# A nanobody against a putative Usp family protein

The site on this putative Usp family protein from Mycobacteriales posed a mixed chemical problem. A binder had to accommodate acidic helical surfaces, an exposed tyrosine and nearby arginines, along with aliphatic side chains on the adjoining strands.

Target sequence: MSVILSYVPTVEGRGALAFGFSEAHMRATDLVVIADGNSASADGFEAELQSAREEADAAGVDYRIARNEPGRSHADNLIDASYDSAAELLVLGMRRRSPVGKLLMGSVAQRVLLEAQCPVVGVKPPVAAEV

Starting nanobody: QVQLQESGGGLVQAGGSLRLSCAASGNIGSIYKMGWYRQAPGKEREFVASIYSNGRTDYADSVKGRFTISRDNAKNTVYLQMNSLKPEDTAVYYCAVWVNVPGRPPSLDGYWGQGTQVTVSS

Backbone model:
């Protein structure tokens, strides 16, 4: 069984990382990371994953970064993964709604919530901690 | 270990039709998605069509209305009916499958066939 983690290089995508590792830890599963486009090749991506793993106290969680399928969108790759019976949960990041505007569900989150064949959880970024 | 064998390729005149077949064998568990991709000389491999275990289909815009994907679950076989063929459809066509294997994590890379040549003459 696996937890699927959607990664995009945004505040909401990064905000879901630790939750994804925590869920995989609690469920005793591995974690499959599906990154948007070339996000997995971005500087610091691997370090970001390791930091989230440590934050979640999930050092025992094995993870891998899934290769994007040619000619398929990020949403397509996530939905495809949800058809695998080993996919226990799909984790994706969501924006918090601002008081003066609305940054609602993006097209990826909307498609995944409507079309995925496994449970989906939307994770809002942590409220910024006071330093 | 999954093996894929494509067949049905060949030479056809523009406006003609071909039907490709791809049979999957080996330790396949259950196949949740099957698809067709193509690669013309000097170009990157591109998506053509896919079909899911629940019957959903997706098509590249360039082939919509001309190509039809179907599957026979009992034979673990996917088909591509290609109608109204154009010279730009000339490519090596690859089938690919995505499988659930008990005791394994999701395989998102898929298994790929060796390819079958389709040539459309003007």
């Amino acid at each position: 069984m696996s937890v699927i983690l959607s990664y995009v290089p945004t505040v909401e995508g990064r905000g879901a990382l630790a939750f994804g590792f925590s869920e995989a830890h609690m469920r005793a599963t591995d974690l499959v990371v599906i990154a948007d486009g070339n996000s997995a090749s971005a500087d610091g991506f691997e370090a970001e994953l390791q930091s989230a793993r440590e934050e979640a106290d999930a050092a025992g969680v094995d993870y891998r970064i899934a290769r994007n399928e040619p000619g398929r969108s990020h949403a397509d790759n996530l939905i495809d993964a949800s058809y695998d019976s080993a996919a226990e949960l799909l984790v994706l990041g969501m924006r918090r709604r601002s008081p003066v505007g609305k940054l609602l569900m993006g097209s990826v989150a909307q498609r995944v919530l409507l079309e995925a064949q496994c449970p989906v959880v939307g994770v809002k970024p942590p409220v910024a901690a006071e330093v | 270990q999954v093996q894929l064998q494509e067949s049905g390729g060949g030479l056809v005149q523009a406006g003609g039709s071909l039907r490709l077949s791809c049979a999957a064998s080996g330790n396949i568990g259950s196949i949740y998605k099957m698809g067709w991709y193509r690669q013309a000389p000097g170009k990157e491999r591109e998506f053509v069509a896919s079909i899911y275990s629940n019957g959903r289909t997706d098509y590249a815009d360039s082939v919509k209305g001309r190509f039809t994907i179907s599957r026979d679950n009992a034979k673990n076989t996917v088909y591509l009916q290609m109608n109204s063929l154009k010279p730009e459809d000339t490519a090596v066509y690859y089938c690919a499958v995505w499988v659930n294997v008990p005791g394994r994590p999701p395989s998102l890379d898929g298994y790929w066939g060796q390819g079958t040549q389709v040539t459309v003459s003007s």

None of these binders was made or assayed, and all structures and binding effects are predictions. Numbering is sequential along each chain rather than by an antibody scheme. Each mutant was built on and compared with the reference, meaning the best design so far, initially the starting nanobody.

## 1. Positions 99 and 108

With isoleucine in place of both Val99 and Leu108, the binder was predicted to grip more loosely than the reference. In CDR3, Val99 had only grazed target Asp84, while Leu108 had rested against target Ile34 and Ala81. The mutant could not be placed reliably, leaving its contacts unknown.

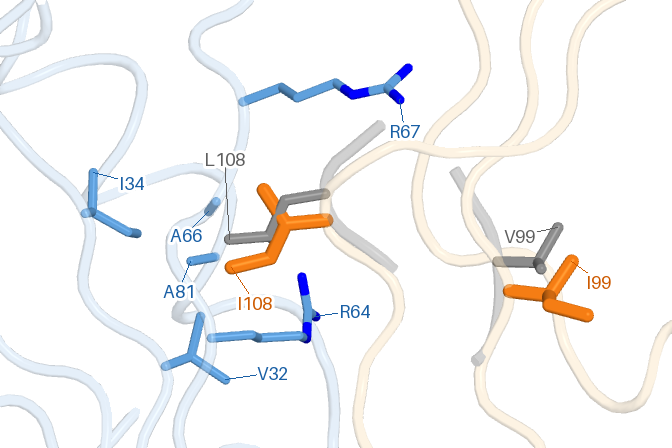
Isoleucines at binder positions 99 and 108, with old side chains gray, new ones orange and target residues, including Val32, Ile34 and Ala81, blue. Throughout, dashed lines are the polar contacts of just the one model drawn; the description keeps to bonds found in a majority of the models.

## 2. Positions 32 and 104

Relative to the reference, glutamate in place of Tyr32 with isoleucine in place of Arg104 was expected to bind worse. Tyr32 in CDR1 had lain against target Tyr83 and Asp84; Arg104 in CDR3 had hardly reached target Ala86. No dependable pose emerged, but glutamate may have been repelled by that aspartate.

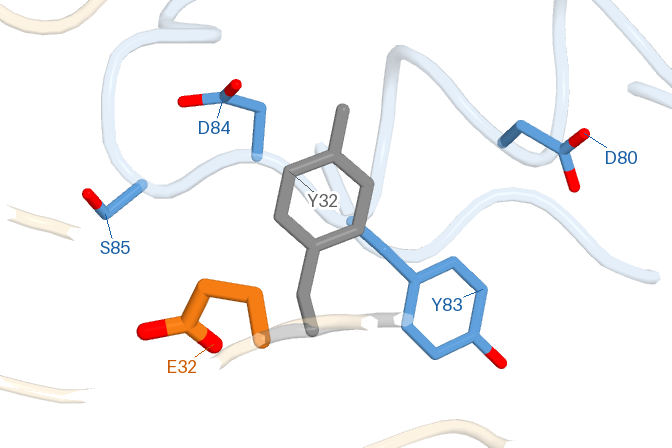
Glutamate in place of Tyr32, with target Asp80, Tyr83 and Asp84.

## 3. Positions 100 and 107

Valine in place of Asn100 and isoleucine in place of Ser107 made a weaker predicted binder. In CDR3, Asn100 had hydrogen-bonded to the backbone of target Ser85, while Ser107 had brushed target Arg64 and Asp84. The new geometry was uncertain, but valine's side chain could not supply that bond.

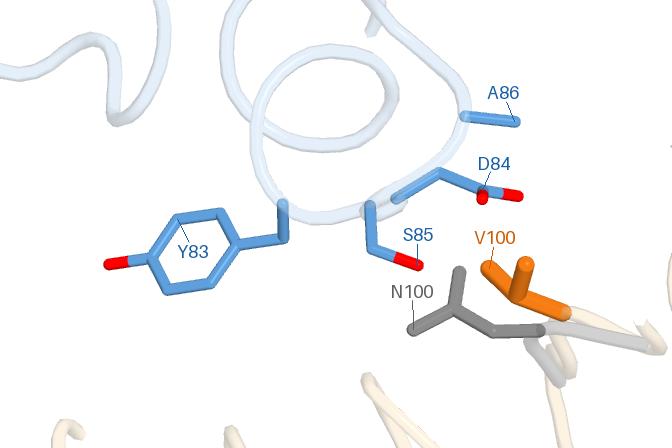
Valine in place of Asn100, overlaid on the reference pose with target Asp84 and Ser85.

## 4. Positions 52 and 106

Aspartate in place of Tyr52 and lysine in place of Pro106 loosened the predicted grip. Tyr52 in CDR2 had hydrogen-bonded to target Arg72 and Asp80, and Pro106 in CDR3 had contacted target Ser2, Asp84 and Ala86. Either new charge might have been unwelcome, though no trustworthy pose showed which.

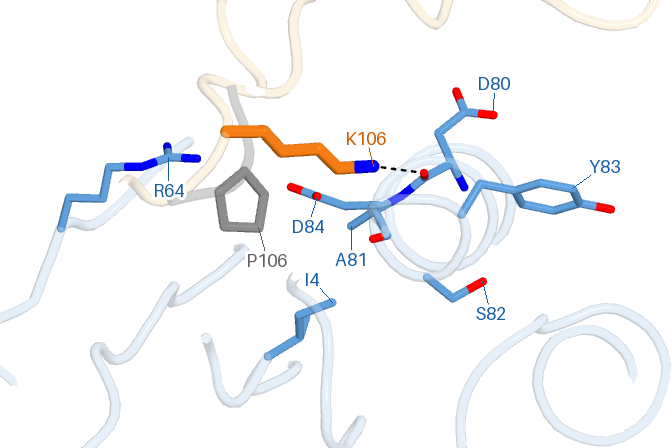
Lysine in place of Pro106, with target Ile4, Arg64 and Asp84.

## 5. Positions 32 and 58

The mutant with arginine in place of Tyr32 and glycine in place of Asp58 was computed to bind worse than the reference. Its placement was unresolved, but it lacked both the aromatic ring and the CDR2 carboxylate that had paired with target Arg72.

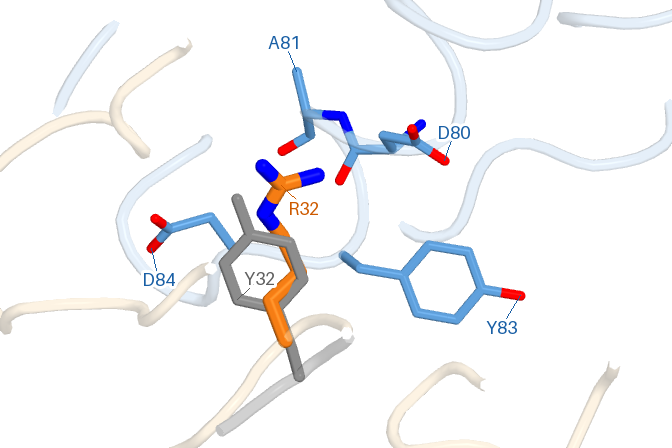
Arginine in place of Tyr32, overlaid on the reference pose with target Tyr83 and Asp84.

## 6. Positions 108 and 109

With methionine in place of Leu108 and serine in place of Asp109, the nanobody became a weaker binder in the prediction. Asp109 in CDR3 had made no lasting target contact, so disturbed packing against target Ile34 and Ala81 seemed the likelier cause. No reliable pose supported that inference.

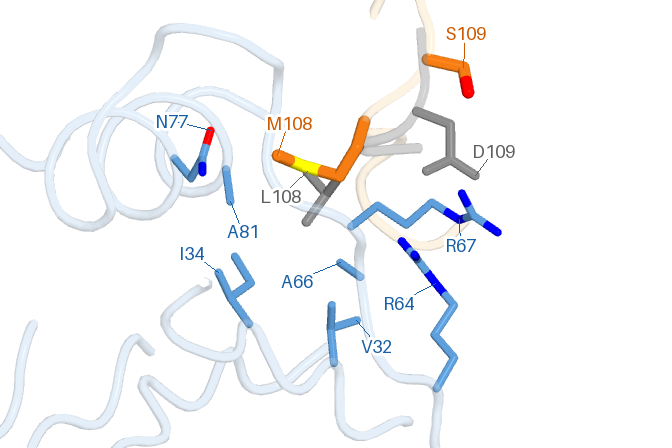
Methionine and serine at binder positions 108 and 109, with target Ile34 and Ala81.

## 7. Positions 54 and 109

With aspartate in place of Asn54 and arginine in place of Asp109, the modelled hold was looser than the reference's. Asn54 in CDR2 had touched and hydrogen-bonded to target Tyr83. The new contacts were undetermined; losing the amide or reversing the CDR3 charge could each have mattered.

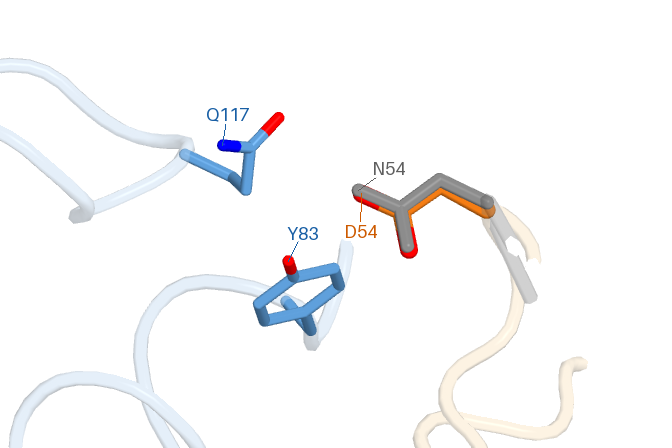
Aspartate in place of Asn54, overlaid on the reference pose with target Tyr83 and Gln117.

## 8. Positions 32 and 58

Against the reference, valine in place of Tyr32 with glycine in place of Asp58 was predicted to bind worse. No clear pose formed. Valine probably covered target Tyr83 less well, but glycine again removed the salt bridge to target Arg72, confounding the comparison.

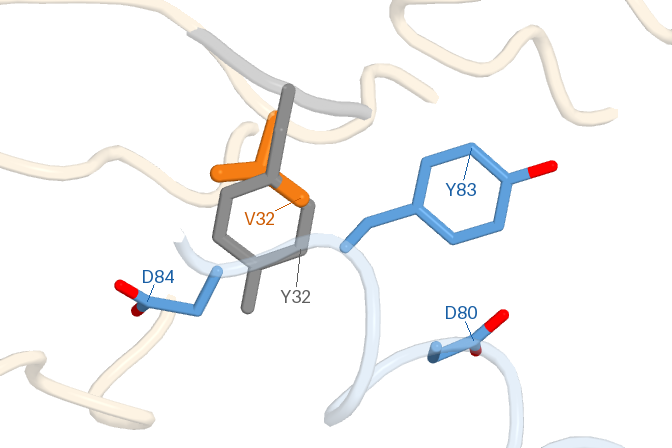
Valine in place of Tyr32, overlaid on the reference pose with target Tyr83 and Asp84.

## 9. Positions 100 and 106

Isoleucine in place of both Asn100 and Pro106 gave a weaker computed binder. Both original residues had leaned on target Asp84. The mutant's placement was doubtful, and losing the amide that bonded to target Ser85 could have masked any effect at 106.

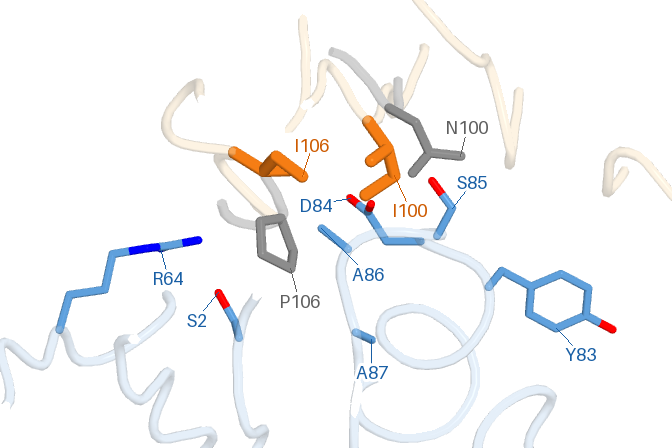
Isoleucines at binder positions 100 and 106, overlaid on the reference pose with target Ser2, Asp84 and Ser85.

## 10. Positions 100 and 108

With isoleucine in place of Asn100 and valine in place of Leu108, the binder was expected to hold less tightly. It lost the same amide and shortened the side chain facing target Ile34, both plausible costs, though no credible pose resulted. The starting nanobody remained the reference.

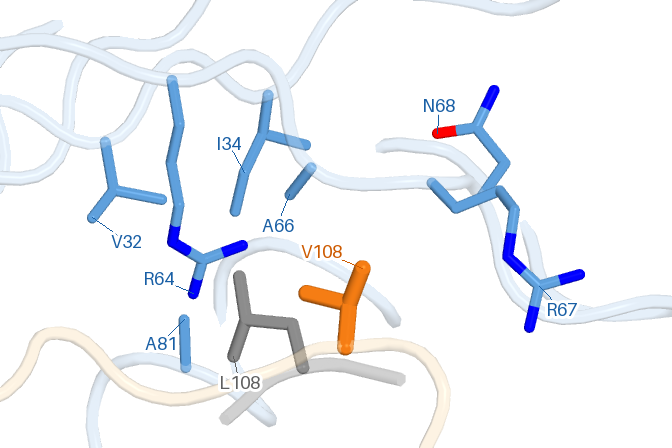
Valine in place of Leu108, overlaid on the reference pose with target Ile34 and Ala81.

## 11. Positions 33 and 105

Relative to the reference, arginine in place of Lys33 with valine in place of Pro105 was predicted to bind better. Arg33 in CDR1 kept lysine's salt bridges to target Glu69 and Asp80, still close to the like charge of target Arg72. Val105 in CDR3, like proline, only skimmed target Asp30. These unchanged contacts did not explain the gain. Both substitutions were carried forward.

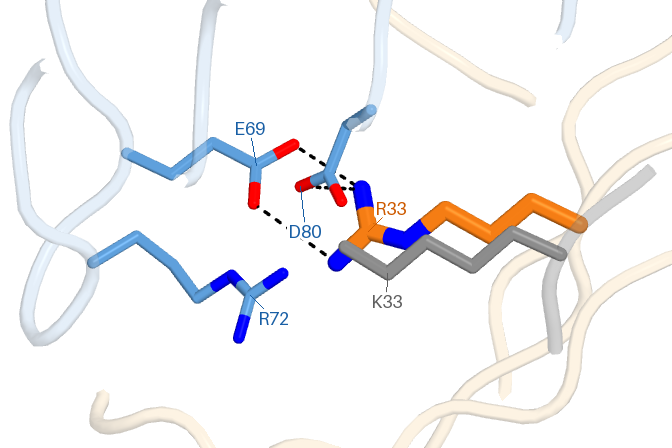
Arginine in place of Lys33, with target Glu69, Arg72 and Asp80.

## 12. Positions 58 and 106

Glutamate in place of Asp58 and serine in place of Pro106 produced a weaker predicted binder. Glu58 kept the bridge to target Arg72 and added another to target Arg111, but now lay near target Glu115 as well as Asp76. Ser106 gave up proline's packing, and binder Asn100 lost its bond to target Ser85. New backbone bonds from binder Gly103 and Val105 to target Met1 and Ser2 apparently did not compensate.

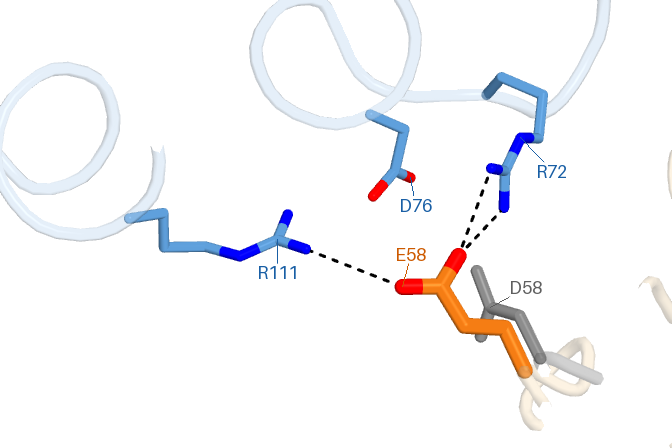
Glutamate in place of Asp58, with target Arg72, Asp76 and Arg111.

## 13. Positions 32 and 58

With aspartate in place of Tyr32 and glutamate in place of Asp58, the computed grip was far looser than the reference's. The mutant had no settled pose. Trading an aromatic ring for a carboxylate beside target Asp84 plausibly replaced packing with repulsion, although Glu58 may have contributed.

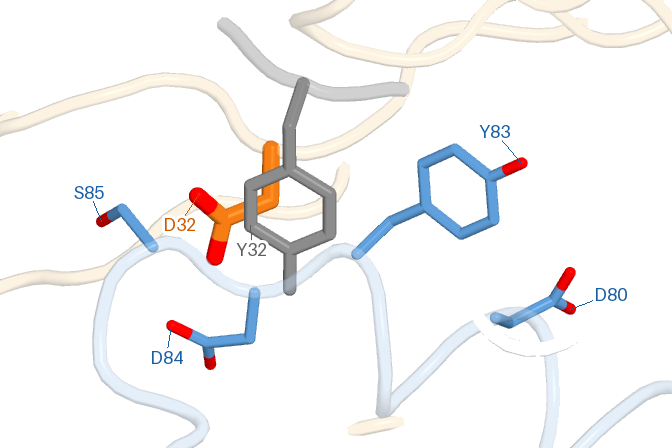
Aspartate in place of Tyr32, with target Asp80, Tyr83 and Asp84.

## 14. Positions 33 and 100

Tyrosine in place of Arg33 with aspartate in place of Asn100 was expected to bind far worse than the reference. The new contacts could not be assigned, but the pair removed the cation bridging target Glu69 and Asp80 and introduced an acid where asparagine had met target Asp84.

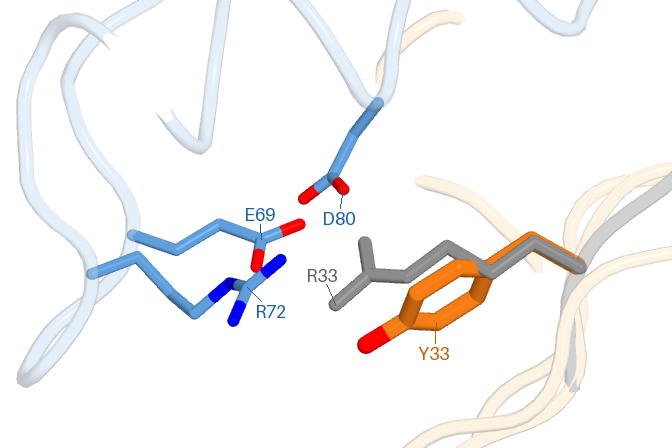
Tyrosine in place of Arg33, overlaid on the reference pose with target Glu69, Arg72 and Asp80.

## 15. Positions 106 and 107

With leucine in place of Pro106 and arginine in place of Ser107, the nanobody became a tighter predicted binder. Proline had sat against target Ser2, Asp84 and Ala86. Leucine retained the Asp84 contact and reached target Ile4, Val32, Ala81 and Ala87, while its backbone bonded to target Ser2 and Arg64. Framework Tyr37 also gained packing against target Glu69. Arg107 stayed as peripheral as serine, suggesting that nonpolar burial helped, though leucine was never tried alone. This mutant became the reference.

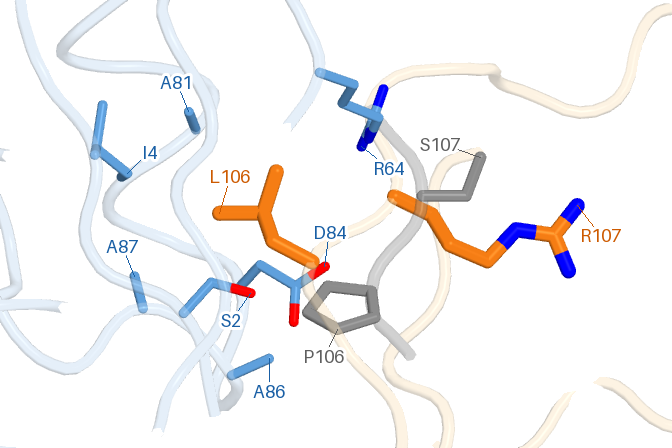
Leucine and arginine at binder positions 106 and 107, with target Ile4, Arg64, Ala81 and Ala87.

## 16. Positions 100 and 106

With isoleucine in place of Asn100 and proline in place of Leu106, the binder was predicted to grip far more loosely than the reference. No convincing pose remained. Proline presumably surrendered leucine's packing, but earlier references had accommodated it, so losing the hydrogen bonds to target Ser85 probably mattered too.

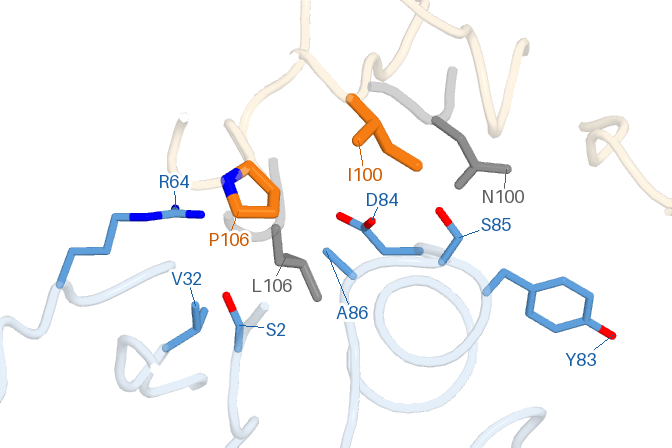
Isoleucine and proline at binder positions 100 and 106, with target Val32, Asp84 and Ser85.

## 17. Positions 100 and 104

Compared with the reference, serine in place of Asn100 with alanine in place of Arg104 was computed to bind better. Ser100 preserved the bond to the backbone of target Ser85 and added one to target Asp84. Ala104 formed a backbone-to-backbone hydrogen bond with target Met1, which arginine had only brushed. Either change could have helped, and both were kept.

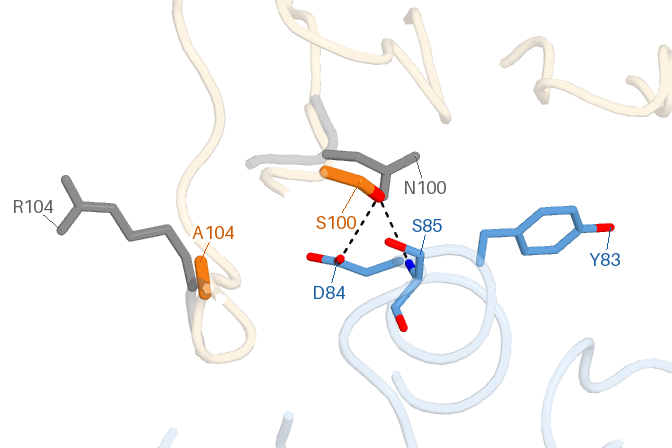
Serine and alanine at binder positions 100 and 104, with target Tyr83, Asp84 and Ser85.

## What the predictions favored

Mutant 17 was the best overall, carrying Arg33, Ser100, Ala104, Val105, Leu106 and Arg107. It was predicted to bind far better than the start, with moderate confidence in its modelled interface.

Final nanobody: QVQLQESGGGLVQAGGSLRLSCAASGNIGSIYRMGWYRQAPGKEREFVASIYSNGRTDYADSVKGRFTISRDNAKNTVYLQMNSLKPEDTAVYYCAVWVSVPGAVLRLDGYWGQGTQVTVSS

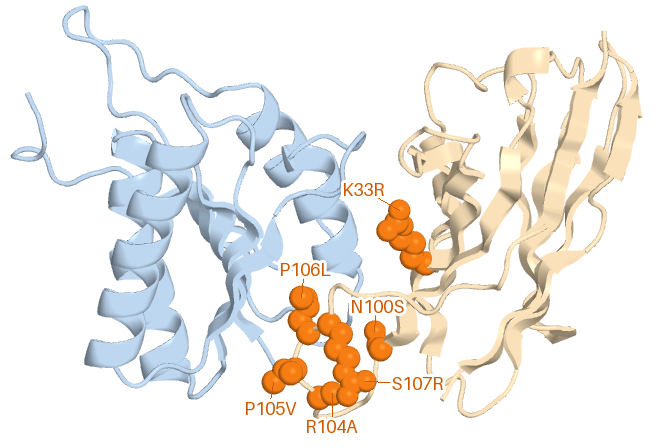
The final complex, with the target pale blue, the binder pale orange and side chains differing from the start as orange spheres.

Around target Asp80, Tyr83 and Asp84, the predictions favored tyrosines at binder positions 32 and 52, a cation at 33 and a neutral amide at 54. Binder Asp58 and Phe47 met target Arg72, while binder Tyr37 and Arg56 engaged target Glu69 and Glu115; of these, only Asp58 was varied. In CDR3, they favored a small, neutral hydrogen-bonding side chain at 100 and leucines at 106 and 108 over target Ile4, Val32 and Ile34.

They disfavored mutants with acids at binder positions 32, 52, 54 or 100, aliphatic residues at 100, lysine or serine at 106, or replacements for Asp58 or Leu108. Because every substitution came paired with another, each single-position preference remained an inference.